# Editing a minibinder against a TfoX N-terminal domain-containing protein

The target is a TfoX N-terminal domain-containing protein from Comamonadaceae.

Target sequence: MPARPIAPETLRLIGAVQDALAERLGAQATVEERTLFGCHAFMVDGKLCLAVKGEDLLVRLPPQDHAATAEQPAVRELDSRGGMPGYFWVEPAGYATRAQWEHWVDAALAYNPRAKASPRRRKK

Starting binder: SNEDKLEQLKFARQMIESKIKELIERAREIRQSRGEEGARGRLRELRELLREARAQMRENARQIREILRNN

In silico complex, binder last:
Amino acid sequence: MPARPIAPETLRLIGAVQDALAERLGAQATVEERTLFGCHAFMVDGKLCLAVKGEDLLVRLPPQDHAATAEQPAVRELDSRGGMPGYFWVEPAGYATRAQWEHWVDAALAYNPRAKASPRRRKK
Amino acid sequence: SNEDKLEQLKFARQMIESKIKELIERAREIRQSRGEEGARGRLRELRELLREARAQMRENARQIREILRNN
Repeated sequence: MPARPIAPETLRLIGAVQDALAERLGAQATVEERTLFGCHAFMVDGKLCLAVKGEDLLVRLPPQDHAATAEQPAVRELDSRGGMPGYFWVEPAGYATRAQWEHWVDAALAYNPRAKASPRRRKK
Repeated sequence: SNEDKLEQLKFARQMIESKIKELIERAREIRQSRGEEGARGRLRELRELLREARAQMRENARQIREILRNN
């Protein structure tokens, strides 16, 4: 059975994420790419960070900011039932400008180190 | 770790669910266009894809239950 070719616009978005990660990550960071049911996922240091499906960009952001992020235009929750806080799809209108694009990429990368474990931290 | 595996399974669950919804809607659109050439063949193909996606959903659910039961 023939594999379905990836759409040019999807390949372009995948390439844009690859470039953005290469520009921002140091030599010690590990990036792994996986394909899951038509979604091209970017694992950074063993944790899902960004992903591409069609022309939509998945971003993994702090769960505590979920309500504020969900209000932004061109953004949809990954799980509309609330089961995956912090995970969002950003539609093309939401990353159309360079400033918008960099915002989402930088936000996901800033969160990624904190996503590896759910720390129980006590305040002094 | 099991936390990482569970999160990856939950992400996959969302992708499989989205695929099933897309296939159901595509089948609905084809039924509304009855009389077009090849509509029955396309519906048969979509039913096969739905069967596969639902099997993937069942396997996903089984793996999630196994992690939660053994933790």

All structures and binding effects here come from modelling and scoring the complexes, not from measurement.

## M15I/E37G/L43R/R65E

M15I/E37G/L43R/R65E is predicted to boost binding greatly and becomes the parent sequence. Only position 15, on the binder's first helix, contacts the target. Methionine there reaches the target's Phe37, Cys39 and Trp89, whereas the shorter, branched isoleucine rests against Leu36 and Cys39. The binder's Ile16 also gains the target's Leu36, and its Lys19 gains Phe37, although its Phe11 lets go of Leu36. The helix may sit better on this hydrophobic patch, but the loop edit at 37 and the second-helix edits at 43 and 65 could also contribute.

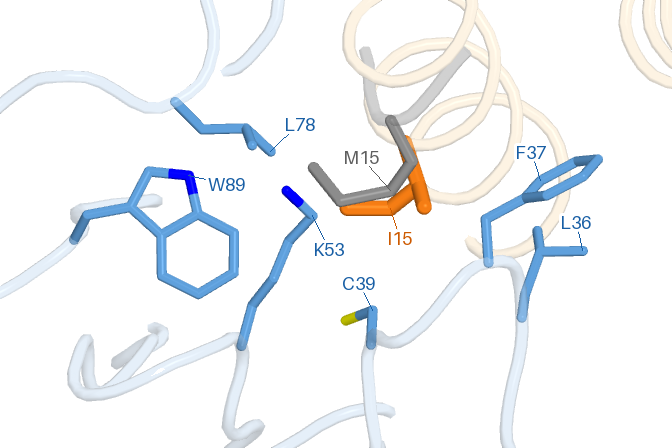
M15I near the target's Leu36, Phe37, Cys39 and Trp89, with the old side chain gray, the new one orange and target residues blue. The close-ups each come from a single predicted structure, whose polar contacts are dashed; the text counts only contacts that most of the models share.

## K19L/R43L

K19L/R43L comes out far behind in the prediction, with no reliable placement of the binder. The parent's Lys19 lies against the target's Phe37, and leucine may be a poor substitute for that long, flexible chain. Position 43 makes no lasting target contact and merely reverts to its starting residue, so the contacts cannot settle which edit is responsible.

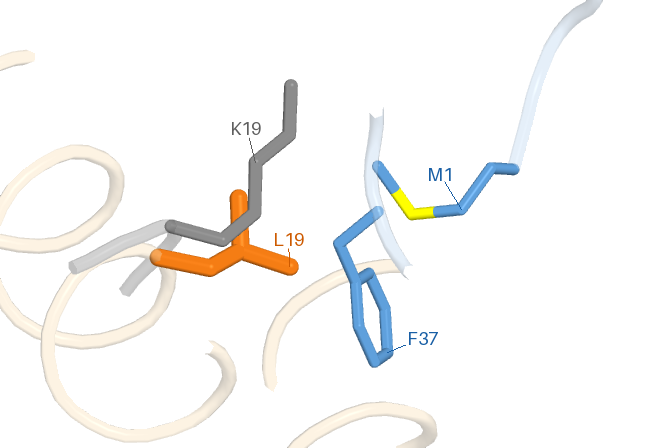
K19L beside the target's Met1 and Phe37.

## Q8V/I16A/E17M/K19Y

Q8V/I16A/E17M/K19Y is level with the parent sequence by the score and is not kept. On the binder's first helix, Val8 retains the target's Met43 but cannot make glutamine's hydrogen bonds to Arg34 and the Gly46 backbone. Ala16 keeps the target's Phe37 but loses Leu36, Met17 gives up the salt bridge to Arg81, and Tyr19 stays against Phe37. These losses may be cheap, or offset by gains such as a salt bridge from the binder's Glu22 to the target's Lys53.

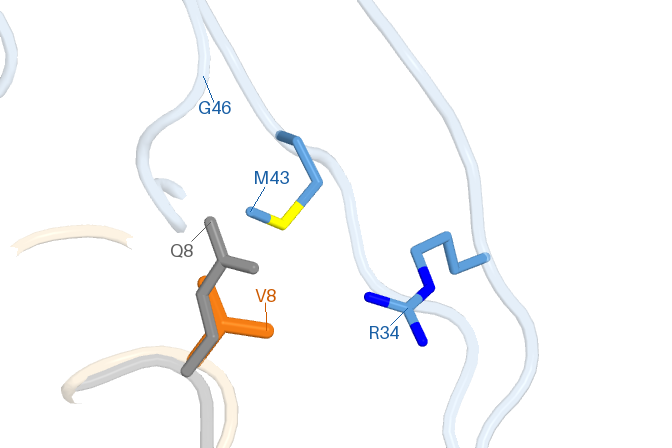
Q8V with the target's Arg34, Met43 and Gly46.

## E17R/L49Y

E17R/L49Y leaves predicted binding essentially unchanged, so the parent stays. Reversing the charge at binder position 17 removes the salt bridge to the target's Arg81, and tyrosine at 49, on the second helix, loses leucine's contact with the target's Met1. Nothing replaces either, which suggests both contacts are peripheral.

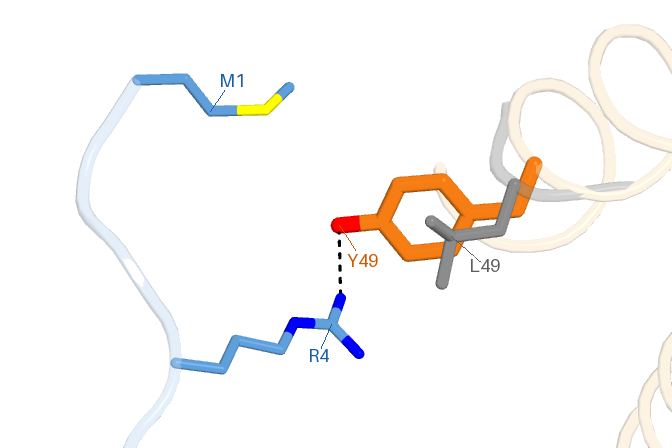
L49Y near the target's Met1 and Arg4.

## E7N/K10M

E7N/K10M is predicted to diminish binding sharply, and the model cannot dock it convincingly. The binder's Glu7 normally forms a salt bridge with the target's Arg60 and a hydrogen bond with Tyr87, while its Lys10 leans on the target's Met84. Asparagine is shorter and neutral, so it cannot supply that salt bridge. Methionine keeps much of lysine's reach but drops its charge. Either could matter.

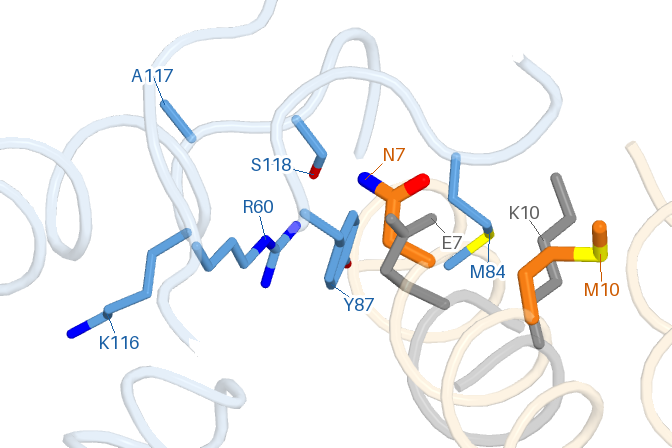
E7N and K10M among the target's Arg60, Met84, Tyr87 and Ser118.

## K10M/E17Q

K10M/E17Q is far inferior by the score, again without a trustworthy binding position. The binder's Glu17 has already been replaced in variants with no net cost, so suspicion falls on losing Lys10. Its contact with the target's Met84 does not explain this, since methionine should suit a nonpolar neighbor. The charge may matter in a way the contacts do not show.

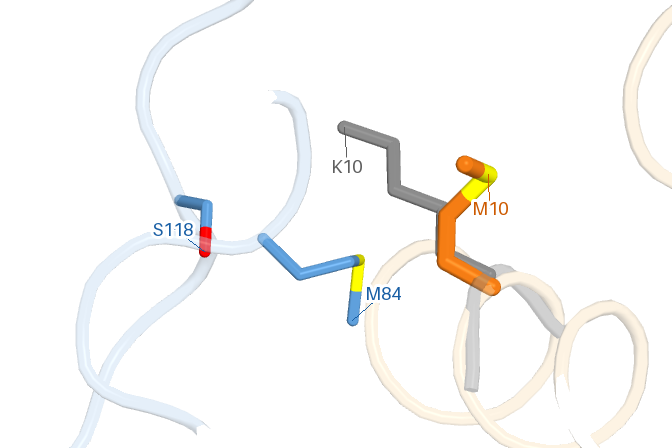
K10M overlaid on the parent's pose, next to the target's Met84 and Ser118.

## A12F/S18E

A12F/S18E comes out ahead in the prediction and is the new parent sequence. The binder's Ala12 only grazes the target's Leu36, whereas phenylalanine spreads over Arg34, Leu36 and Ala41 on the target's strands. Glu18 makes no persistent contact where serine brushed the target's Lys53. The ring covering unused surface is therefore the likelier cause, though it is not tested alone. The gain comes despite the binder's Gln8 losing its hydrogen bond to the target's Arg34, and Ile15 losing Leu36.

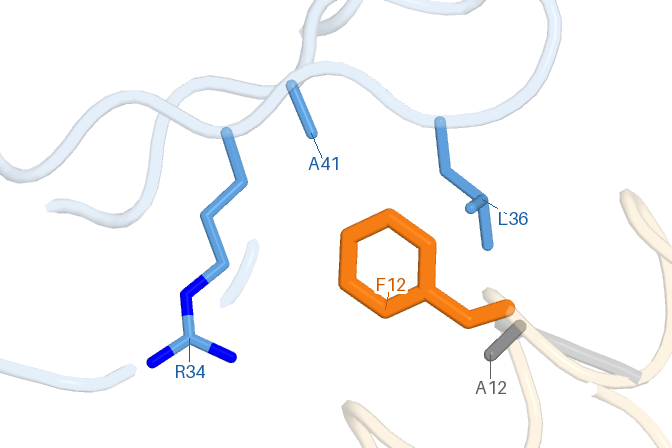
A12F against the target's Arg34, Leu36 and Ala41.

## D4H/E7Y

With D4H/E7Y, the prediction falls far behind the parent. The binder's Glu7 in this parent pairs with the target's Arg60, hydrogen-bonds to Tyr87 and Ser118, and touches Ala117. Tyrosine, bulky and uncharged, only skims Arg60, Met84 and Tyr87. The binder's His4 keeps the target's Lys47 but loses Gly46, and its Phe11 loses Tyr87. Dismantling the polar network at position 7 is a plausible main cause.

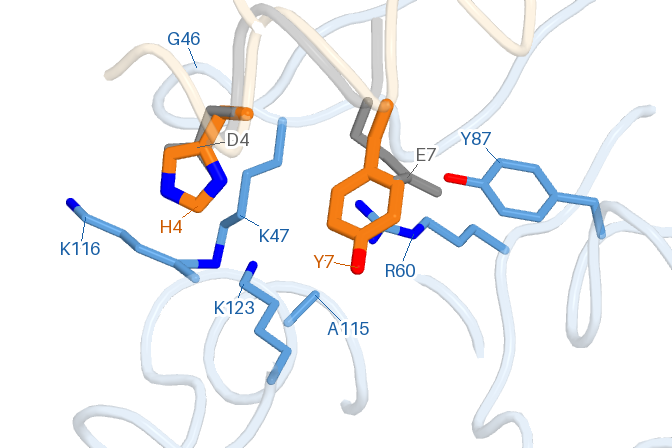
E7Y and D4H near the target's Gly46, Lys47, Arg60 and Tyr87.

## K10I/F12K

K10I/F12K is predicted to diminish binding severely, leaving the binder's position uncertain. Lysine at 12 would put a positive charge beside the target's Arg34, in place of a ring that covers Leu36 and Ala41. The binder also loses Lys10 next to the target's Met84, so there are two credible causes.

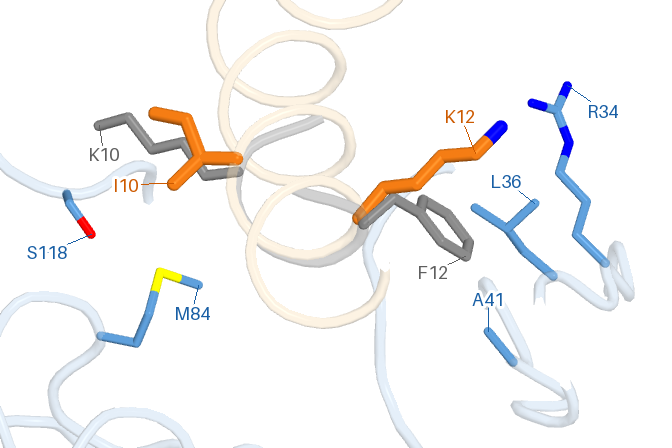
F12K and K10I overlaid on the parent's pose, with the target's Arg34, Leu36, Ala41 and Met84.

## E3W/Q14Y

E3W/Q14Y roughly ties with the parent by the score and is set aside. The binder's Gln14 rests on the target's Leu78 and Asp79 in a loop. Tyrosine loses Asp79 but stays on Leu78 and hydrogen-bonds to its backbone. Trp3 finds no stable partner where glutamate grazed the target's Ala117. The binder's Glu7 also loses its hydrogen bonds to the target's Ser118, hinting that this part of its network is dispensable.

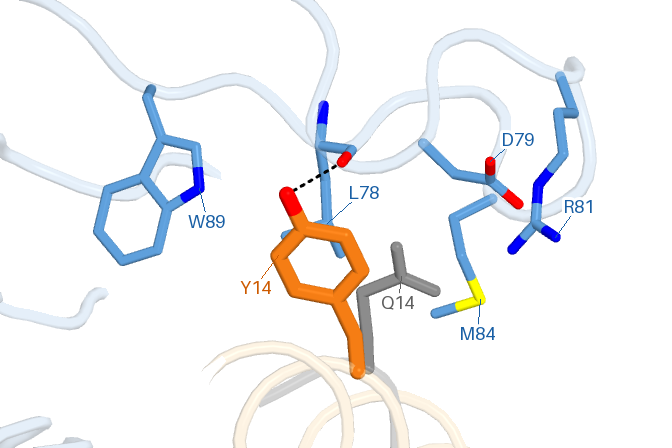
Q14Y beside the target's Leu78, Asp79 and Arg81.

## E52Y/L68I

E52Y/L68I makes no appreciable difference to predicted binding, and the parent stands. Both edits lie on the binder's second helix. Tyr52 reaches the target's Phe37, where glutamate only brushed Met1, and Ile68 grazes the target's Arg120, where leucine had no regular partner. Extra contact at this edge seems to add little.

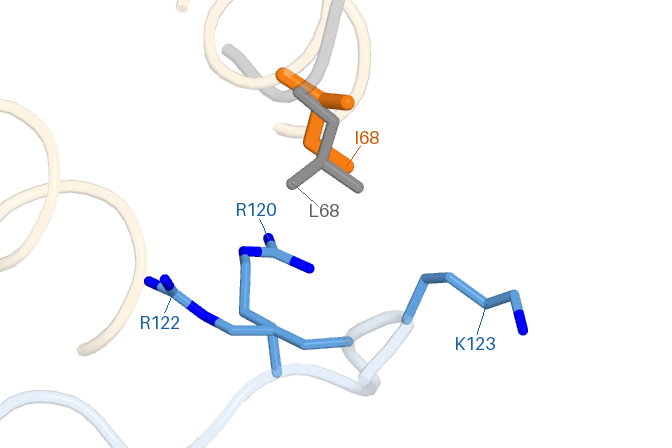
L68I near the target's Arg120, Arg122 and Lys123.

## E7I/Q14Y/L49D/L68Q

E7I/Q14Y/L49D/L68Q comes out far behind in the prediction. The binder's Ile7 can form neither glutamate's salt bridge nor its hydrogen bonds, and makes only glancing contact with the target's Arg60, Met84 and Tyr87. Tyr14 keeps the target's Leu78, Asp49 loses Met1, and Gln68 remains unengaged. Those three positions have all changed in variants that tied, making position 7 the leading suspect.

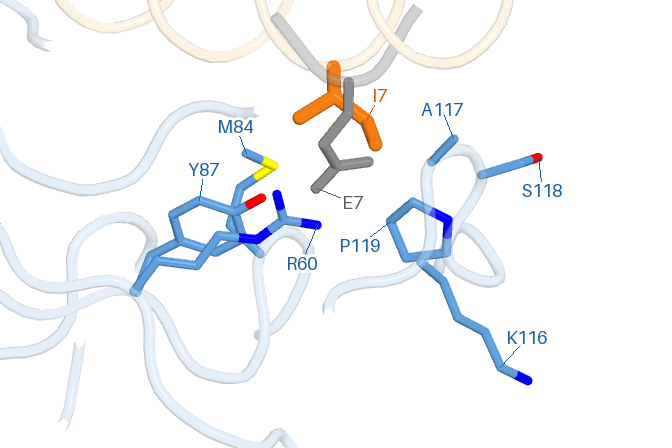
E7I among the target's Arg60, Met84, Tyr87 and Ser118.

## E7F/K10F/F11L/I64Q

By the score, E7F/K10F/F11L/I64Q is greatly inferior, and no dependable complex emerges. Besides replacing the binder's Glu7 and Lys10 with rings, it shrinks Phe11, which sits among the target's Cys39, Leu48, Leu58, Leu78 and Tyr87. Leucine might underfill that hydrophobic pocket, but its effect cannot be separated from the others. The binder's Ile64 has no consistent target contact to lose.

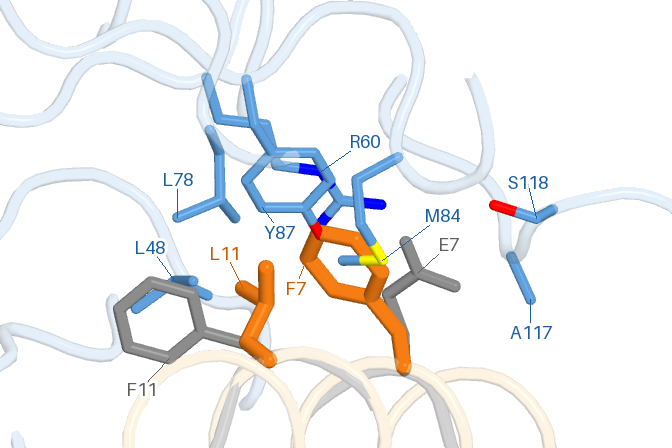
E7F and F11L overlaid on the parent's pose, with the target's Leu48, Arg60, Leu78 and Tyr87.

## D4S/K19Y

D4S/K19Y is predicted to diminish binding. The binder's Asp4 sits against the target's Gly46 and Lys47, where a negative charge is a natural fit, while serine hardly reaches them. Tyr19 preserves the contact with the target's Phe37, as it did in an earlier variant that tied. That points tentatively to position 4. The binder's Glu7 also loses its bonds to the target's Ser118, though that loss has been tolerated before.

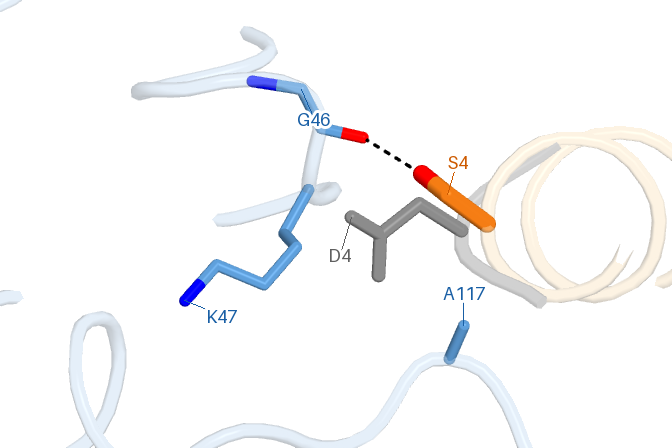
D4S near the target's Gly46, Lys47 and Ala117.

## E7Y/Q8H

E7Y/Q8H lands far behind in the prediction, and the binder shifts on the target. Tyr7 lies against the target's Tyr87 but has none of glutamate's polar bonds. His8 leaves the target's Met43 and Gly46 for Lys47 and Leu48, hydrogen-bonding to the Leu48 backbone. The binder's Phe11 loses the target's Tyr87, and its Phe12 trades Ala41 for Met43. The new contacts apparently cannot make up for the lost Arg60 pairing and the displacement.

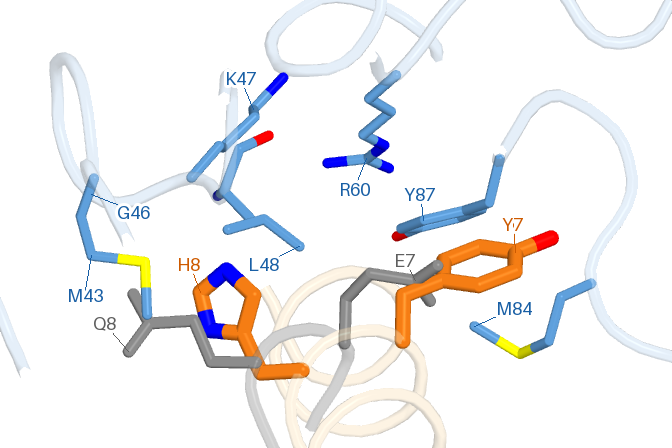
E7Y and Q8H with the target's Met43, Lys47, Leu48, Arg60 and Tyr87.

## D4S/F12M/I15M/K19F

D4S/F12M/I15M/K19F is much inferior by the score, and the binder again moves. Its Met12 touches the target's Leu36 and Phe37 but abandons Arg34 and Ala41. Met15 adds Phe37 to its Cys39 contact, Phe19 adds Met1 to Phe37, and Ser4 loses Gly46 and Lys47. The shift also brings the binder's Arg13 near the target's like-charged Arg81. Flexible methionines may hold the helix less firmly than phenylalanine and isoleucine, though no single edit can be blamed.

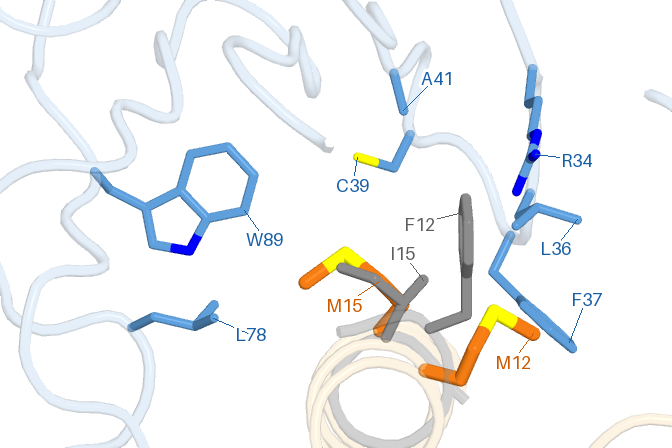
I15M and F12M near the target's Arg34, Leu36, Phe37, Cys39 and Ala41.

## E7D/Q56W

E7D/Q56W comes out about even in the prediction and is not adopted. The binder's shorter Asp7 loses the target's Tyr87, Ala117 and Ser118, instead touching Lys47 and hydrogen-bonding to the Leu48 backbone, but it keeps the salt bridge to Arg60. On the second helix, Trp56 adds the target's Leu36 to glutamine's Phe37 contact. Every uncharged replacement at 7 belongs to a variant that falls far behind, so the charge seems to be what matters, although Trp56 could be masking a cost.

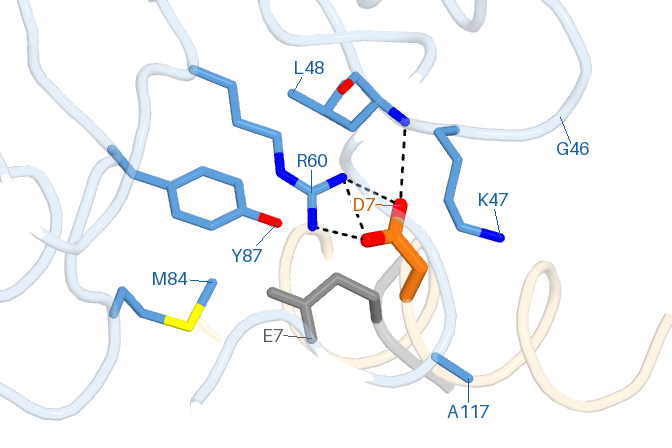
E7D with the target's Lys47, Leu48, Arg60 and Tyr87.

## The resulting design

The best design overall carries A12F/M15I/S18E/E37G/L43R/R65E. It is far superior to the start by the score, and its interface is modelled with confidence.

Final sequence: SNEDKLEQLKFFRQIIEEKIKELIERAREIRQSRGEGGARGRRRELRELLREARAQMRENARQIEEILRNN

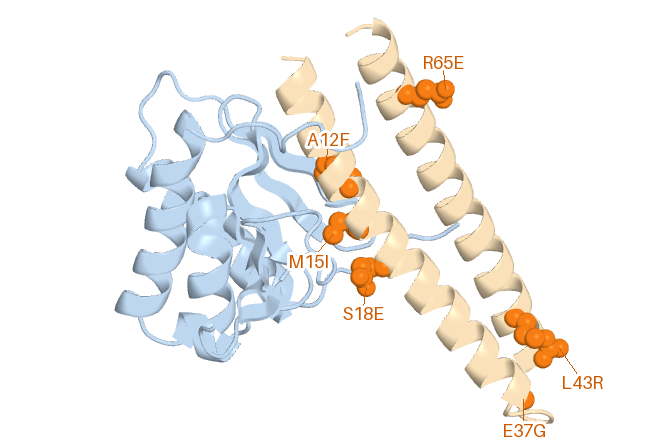
The whole final complex, with the target pale blue, the binder pale orange and side chains that differ from the start as orange spheres.

## What this target wants from a binder

The predictions favor an interface carried by the binder's first helix, with a carboxylate at position 7 facing the target's Arg60. Glutamate serves, and aspartate appears acceptable. Beside it they favor a hydrophobic cluster: Phe11 in the pocket around the target's Leu48, Leu58 and Leu78, Phe12 over Arg34, Leu36 and Ala41, and Ile15 against Cys39. The binder's Asp4, near the target's Lys47, and Lys10, near Met84, also look worth keeping. Since edits always come in groups, these assignments are inferences.

Binder positions 14 and 17 and the second helix's contacts look more forgiving, but edits there bring no predicted gain. Position 19, beside the target's Phe37, suits lysine and can accommodate tyrosine, while leucine is doubtful. The predictions argue against uncharged residues at 7, replacing Lys10, and exchanging the ring at 12 for a flexible or positively charged side chain.